Client: The target is a DUF5655 domain-containing protein from Bacteroidota, possibly just one domain of it.

Target sequence: MPWTCPKCKRPFKHKHQAHSCVTVTVDSHFDGKNIEVRKTYDALMKRIKKFGAFNISPAIGSIMVTREGTFLAIKAKREWLDIEFLLNRELNDFRIHKTFWATKSRCAHFIRLETPDDVDDQLLLWLKESYHTYQSPQTENRKP

Starting nanobody: EVQLVESGGGLVQAGGSLRLSCVASGIILRSNILAWYRQPPGNERDWVATIYFDLTDYADSVKGRFTVSRDNAKNTLYLQMNSLEPEDTATYYCWDFYEEIWGQGTLVTVSS

In silico complex, binder last:
């Protein structure tokens, strides 16, 4: 039956199963990274707290910010913060590094943030749109 | 360096089921967008399914029979394949959008 590693808290099929035993917290995502990356994250979190309620879930590959689903995911790199968010449209803006249509109606957008100053009003408008767009299936059932 | 490894392929009778897995190696910075593709013998690689957070989408040919899922704690991608048909015979690949890498593939053969 399943075994949960007492160190990393991950479940596995077999007791003492070999694995990459990594403890995952928000803080651990910033280990070994330029201090500006953490400052940028802190600035971002401070600004989006004003949108309303959400949860922060650090996963092994990213920090997920969820309301009823994930509206923002954050990856700390050595020298910058990569973020991704969903809209029901594709933005045409120089800040957008990549886009990907995850479904017919939902487009993922990727932005690189290097300093706290990159957390600006335009970004917050897009993230607020994502916060309200990435909503429960009940809301999705009411198509225009 | 990130590597993707698929497993779970094999020979199965029509109407049967298989569950494919795709795991990442190493210390991980990973895309939240993951996908399954398949390449039938002598053909091009075709999209099968995509998962992004809690959103999923499927090729029409597999809707209702295949289910993509992931274990967020392990960044492991799964493909549950039910009601398999001979036309599902292919090498199945996982794809990580952010790193733009493929796994090595796992062969699924569905016999009548």
């Amino acid at each position: 039956m399943p075994w949960t590693c007492p160190k990393c808290k991950r479940p596995f099929k077999h007791k003492h199963q070999a694995h990459s035993c990594v403890t995952v917290t928000v803080d651990s995502h910033f280990d070994g990274k330029n201090i500006e990356v953490r400052k940028t994250y802190d600035a971002l979190m401070k600004r989006i707290k004003k949108f309303g309620a959400f949860n922060i879930s650090p996963a092994i590959g990213s920090i997920m910010v969820t309301r009823e689903g994930t509206f923002l995911a954050i990856k700390a790199k050595r020298e910058w913060l990569d973020i991704e968010f969903l809209l029901n449209r594709e933005l045409n803006d120089f800040r957008i590094h990549k886009t990907f249509w995850a479904t017919k109606s939902r487009c993922a957008h990727f932005i690189r943030l290097e300093t706290p100053d990159d957390v600006d009003d335009q970004l917050l408008l897009w993230l607020k749109e994502s916060y309200h767009t990435y909503q429960s299936p009940q809301t999705e059932n009411r198509k225009p | 360096e990130v590597q993707l490894v698929e497993s779970g392929g094999g020979l199965v009778q029509a109407g049967g089921s298989l569950r494919l897995s795709c795991v990442a190696s190493g210390i991980i910075l990973r895309s939240n967008i993951l996908a399954w593709y398949r390449q039938p013998p002598g053909n091009e690689r075709d999209w099968v399914a995509t998962i992004y957070f809690d959103l999923t989408d499927y090729a029409d040919s597999v809707k209702g029979r295949f289910t993509v899922s992931r274990d967020n704690a392990k960044n492991t991608l799964y493909l549950q394949m039910n009601s398999l048909e001979p036309e599902d015979t292919a090498t199945y690949y996982c794809w990580d959008f952010y790193e733009e890498i493929w796994g090595q593939g796992t062969l699924v053969t569905v016999s009548s």

What is the site like?

Consultant: It is mostly strands, with hydrophobic M64, L86, F100 and F110 among charged K75, D82, E84 and K98, bordered by loops. Every structure here is modelled, and every outcome is predicted from those structures rather than measured. Numbering is sequential along each chain, with no antibody scheme.

Client: What does the binder mutation N32T do in CDR1?

Consultant: Predicted binding is reduced. Threonine still packs against and hydrogen-bonds to target E84, but loses asparagine's bond to target S62, perhaps for lack of reach.

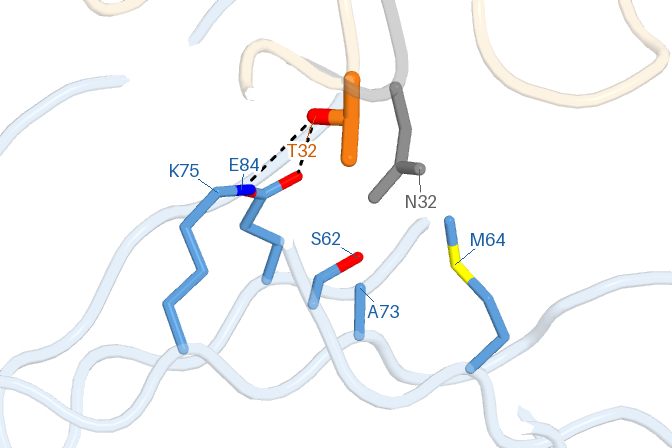
N32T near target S62 and E84, with the old side chain gray, the new orange and target residues blue. Here and below, any dashes link polar atoms that lie close in one sampled model; the discussion ignores those that don't recur across predictions.

Client: And I28L, Y52N and D57E together?

Consultant: Predicted affinity falls sharply, and no reliable pose emerges. Binder I28 and D57 only grazed the target, whereas Y52 in CDR2 hydrogen-bonded to target E84 and lay against L86, A102 and A108. Losing that ring is a plausible cause, though it isn't isolated.

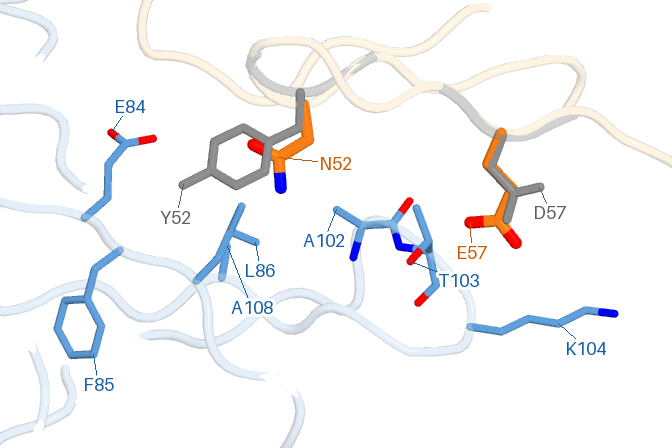
Y52N and D57E laid onto the earlier pose, near target E84, L86 and K104.

Client: What about I28R, N32D and Y52F?

Consultant: This mutant is less likely to bind, by the model, and its placement is uncertain. Both hydrogen bonds to target E84 may suffer: phenylalanine lacks the hydroxyl, and aspartate brings a like charge.

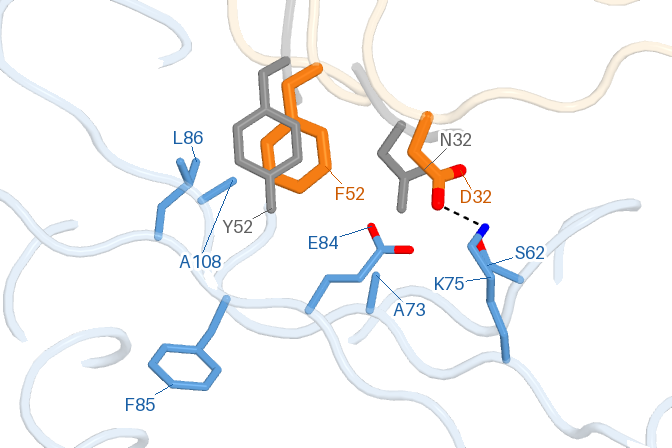
Y52F and N32D near target S62, E84 and L86.

Client: G26N, in CDR1?

Consultant: It is predicted to be neutral, so it isn't kept. Neither residue steadily touches the target, though the pose shifts and binder L55 and Y98 lose some contacts.

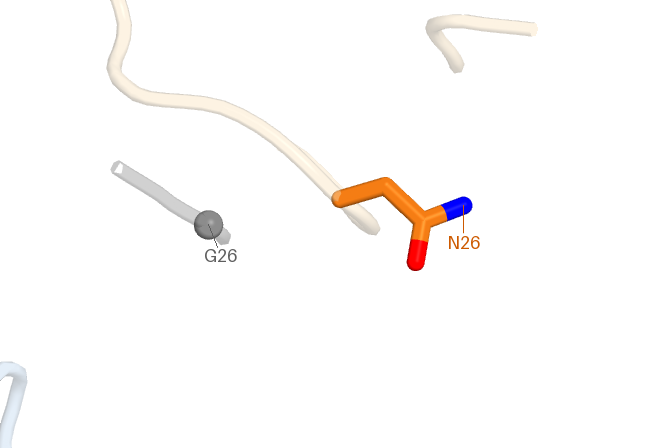
G26N, with no target residue close enough to draw.

Client: How about L29S, N32P and I33V?

Consultant: Predicted affinity falls, with no dependable pose to interpret. Proline cannot donate asparagine's hydrogen bonds, and valine may fill less space against target F100 and F110.

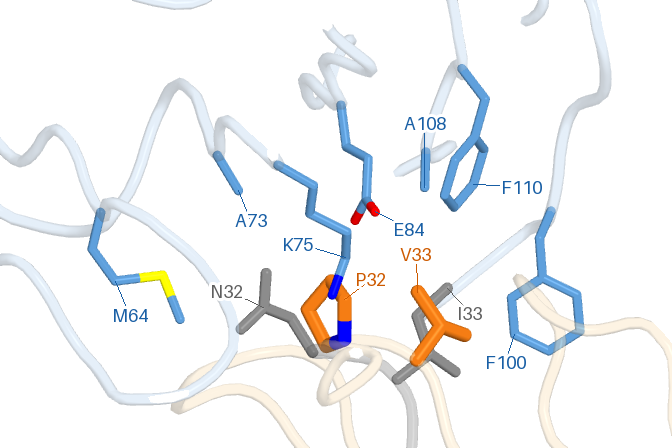
N32P and I33V near target E84, F100 and F110.

Client: L29E, F53S and E100A?

Consultant: Predicted binding is greatly reduced, and the binder cannot be placed confidently. The mutant gives up a ring against target T70, A73 and L86, and CDR3's salt bridge to target K98. Either loss, or the new glutamate, could contribute.

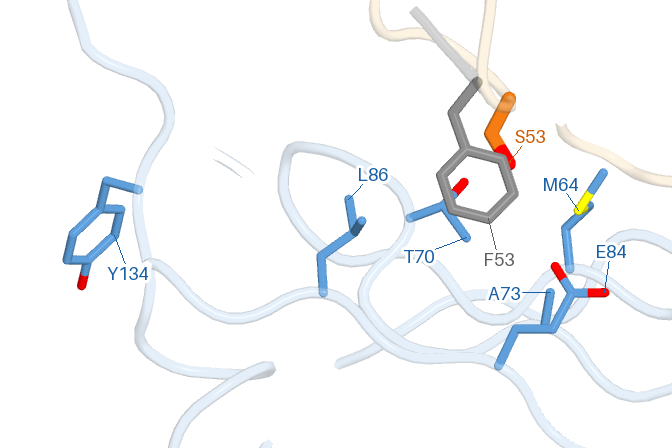
F53S near target T70, A73 and L86.

Client: What does T50K do in CDR2?

Consultant: Predicted binding is essentially unchanged. Lysine keeps the contact with target F100, reaches A102 and hydrogen-bonds to the W101 backbone. The cost of partly burying a charge may offset those gains.

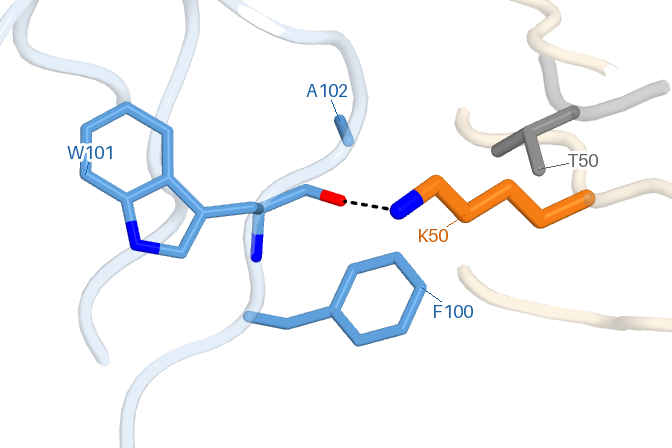
T50K beside target F100, W101 and A102.

Client: And Y98R in CDR3?

Consultant: The modelled interface deteriorates, so the starting design remains the running best. Tyrosine rested against target K75, D82 and F110, hydrogen-bonding to K77 and D82. In a shifted pose, arginine forms a salt bridge with D82 but sits near K75 and K77, which probably repel it.

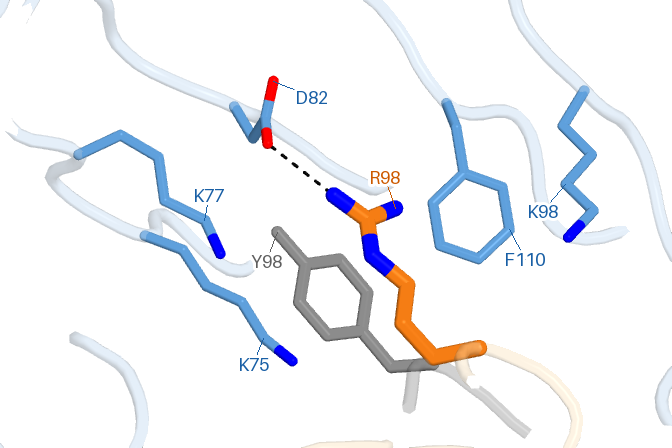
Y98R among target K75, K77, D82 and F110.

Client: What about L29D, S31A and D54E?

Consultant: The modelled interface improves, and this becomes the running best. Where leucine only brushed target G61, binder D29 nestles against target A59, G61 and M64, hydrogen-bonding to the G61 and S62 backbone and the S62 side chain. A carboxylate suits such a loop's hydrogen-bond donors. Binder A31 leaves target K75 for M64, and E54 trades aspartate's bond to target Y134 for bonds to T70. The pose shifts, costing binder R30 and N32 their hydrogen bonds. No single mutation can take the credit.

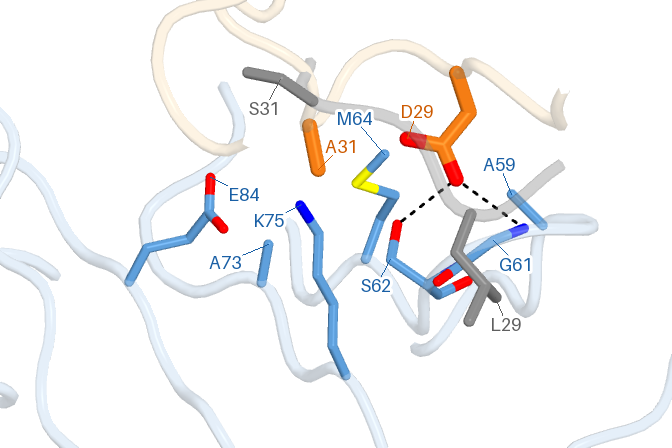
L29D and S31A near target G61, S62 and M64, with the old binder laid onto the new pose.

Client: From there, R30M, D57Y and W95Y?

Consultant: The combination is predicted to be deleterious. Binder Y57 adds contact with target A102, but position 30 lets go of target M64, and position 95 of target F100. Binder D29 also loses part of its hold as the pose moves. These losses seem to outweigh binder N32's recovered bonds.

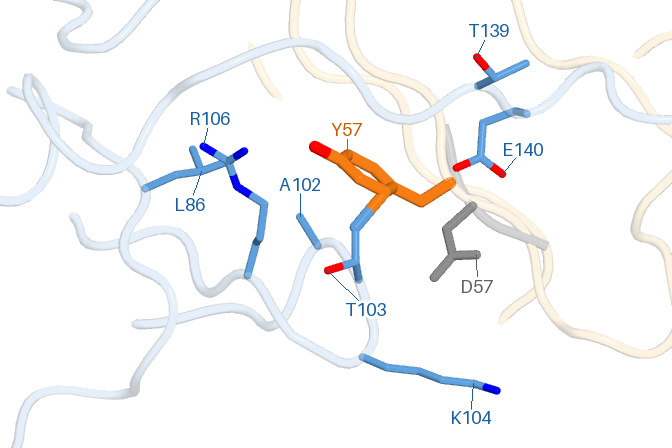
D57Y near target A102 and T103.

Client: F53G, L55F and A59M, all in CDR2?

Consultant: Predicted affinity falls. Glycine abandons the packing against target M64, T70, A73 and L86, a likely cost. Binder F55 keeps target R106 but loses T103, and binder position 59 stays out of contact. The shifted pose also breaks binder Y52's bond to target E84.

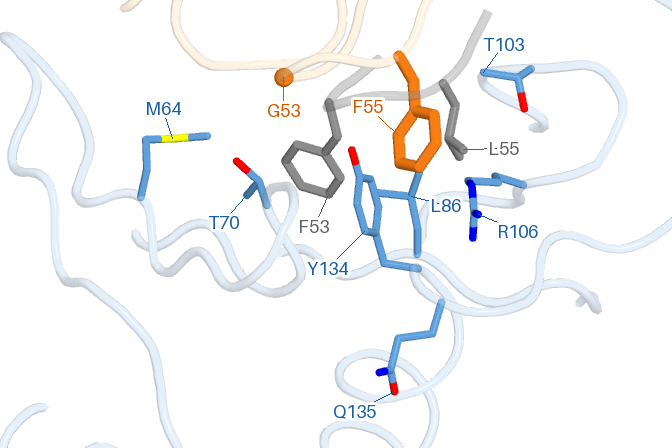
L55F and F53G near target T70, L86 and R106.

Client: How do Y58R, F97Y and Y98I fare?

Consultant: Predicted binding is about unchanged, and they aren't kept. Binder position 58 stays peripheral. Binder Y97 keeps target K98 and F100 but loses F110, which binder I98 touches without the former hydrogen bonds. Binder E100's salt bridge goes too. The contacts don't explain why this is tolerated.

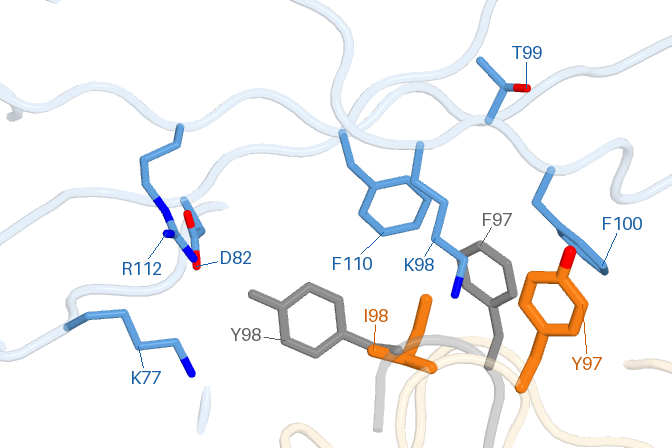
F97Y and Y98I near target K98, F100 and F110.

Client: E54Y, D57Q and A59G?

Consultant: Together they are predicted to be neutral, leaving the running best as it is. The pose shifts, and binder position 54 swaps target G69 and T70 for T139, E140 and K143. Binder Q57 swaps packing on target T103 for bonds to the W101 and A102 backbone, while binder G59 makes no lasting contact. The trades may balance.

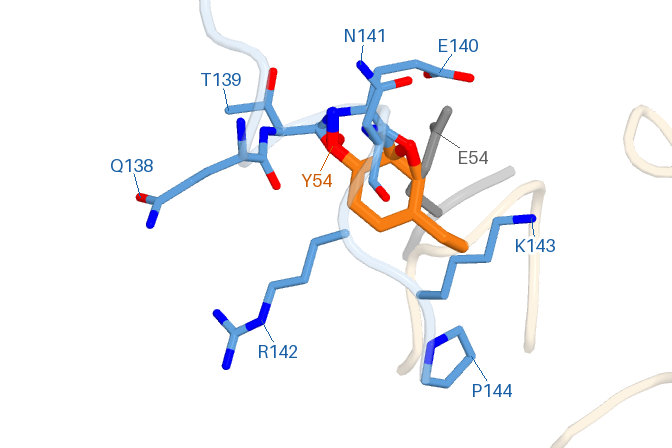
E54Y near target T139, E140 and K143, with the old binder laid onto the new pose.

Client: And D29S, A31S and E54D?

Consultant: The modelled interface deteriorates. The serines only skim target G61 and K75, and the shorter aspartate loses target G69 and T70. This supports the value of the replaced trio without separating its members.

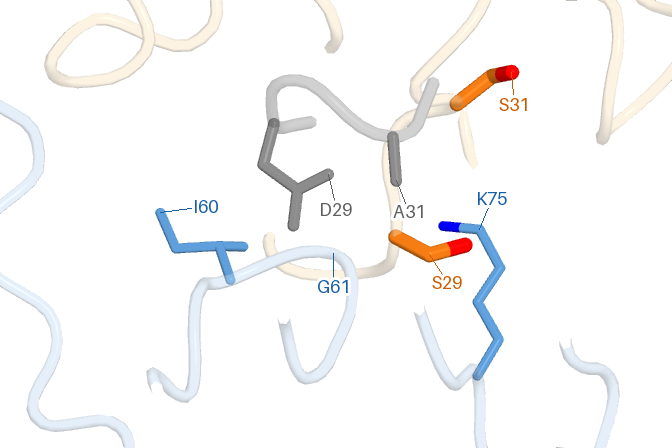
D29S and A31S near target G61 and K75, with the old binder laid onto the new pose.

Client: What about F53L alone?

Consultant: Predicted affinity rises, and the mutation is carried forward. Phenylalanine touched target M64, T70, A73 and L86, while leucine keeps only T70. The contacts don't explain the gain, though a smaller hydrophobic side chain may fit more comfortably.

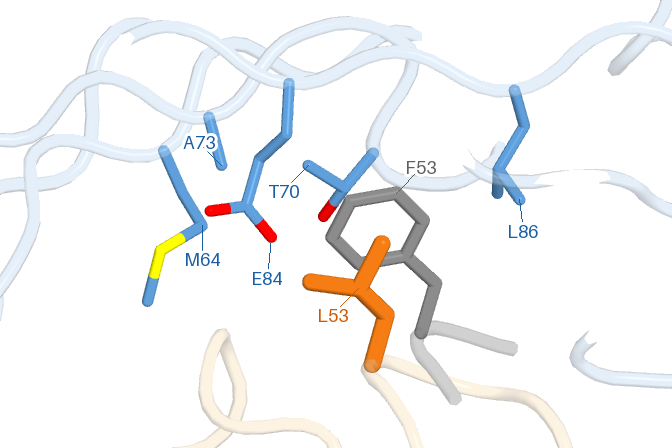
F53L near target M64, T70, A73 and L86.

Client: L55F, D57L and Y98R?

Consultant: Predicted binding is reduced. Binder F55 exchanges target L86 for A102, and binder R98 pairs with target D82. However, leucine removes the salt bridge and backbone hydrogen bond that binder D57 makes with target K104 in the running best, which may matter more.

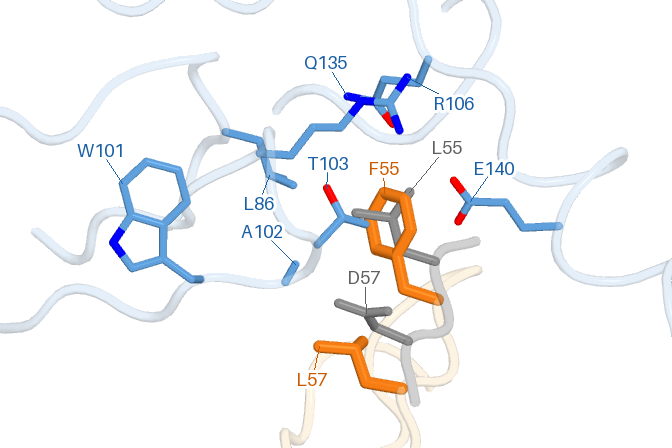
L55F and D57L near target A102, T103 and R106.

Client: I28L, R30D and Y52H?

Consultant: This mutant is more likely to bind, by the model, and becomes the running best. Histidine preserves tyrosine's hydrogen bond to target E84 and packing on E84 and A102, but gives up L86 and A108. Binder position 28 still just grazes target I60. Binder D30 eases off target M64 as binder A31 settles against it. Which mutation helps is unclear.

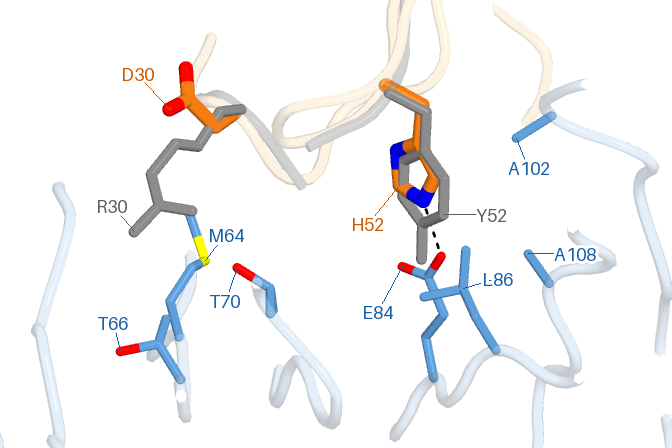
Y52H and R30D near target M64, E84 and A102.

Client: Which design is best overall?

Consultant: That one, carrying I28L, L29D, R30D, S31A, Y52H, F53L and D54E. Its predicted binding is greatly improved over the start, and its interface is modelled with confidence.

Final sequence: EVQLVESGGGLVQAGGSLRLSCVASGILDDANILAWYRQPPGNERDWVATIHLELTDYADSVKGRFTVSRDNAKNTLYLQMNSLEPEDTATYYCWDFYEEIWGQGTLVTVSS

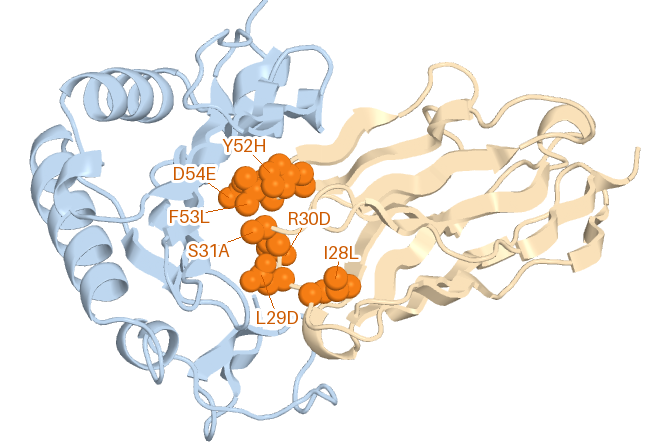
The final complex, with the target pale blue, the binder pale orange and side chains that differ from the start as orange spheres.

Client: So what does this target want from a binder?

Consultant: In CDR1, the predictions favor aspartate at 29 for the target's G61–S62 loop and a small alanine at 31 against target M64. In CDR2, they favor a hydrogen-bonding ring at 52 facing target E84, leucine at 53 and glutamate at 54 against target T70, and aspartate at 57 for target K104. Binder I33, W95 and F97 supply hydrophobic cover for the target's F100 and F110 patch, while binder E100 pairs with target K98. Among the gains, only F53L is isolated, so the other preferences are less certain.

The predictions disfavor threonine at binder position 32 and arginine at 98, near the target's lysines. Mutants that shrink binder position 53 to glycine or serine, or put asparagine or phenylalanine at 52, also fare worse, though always alongside other mutations.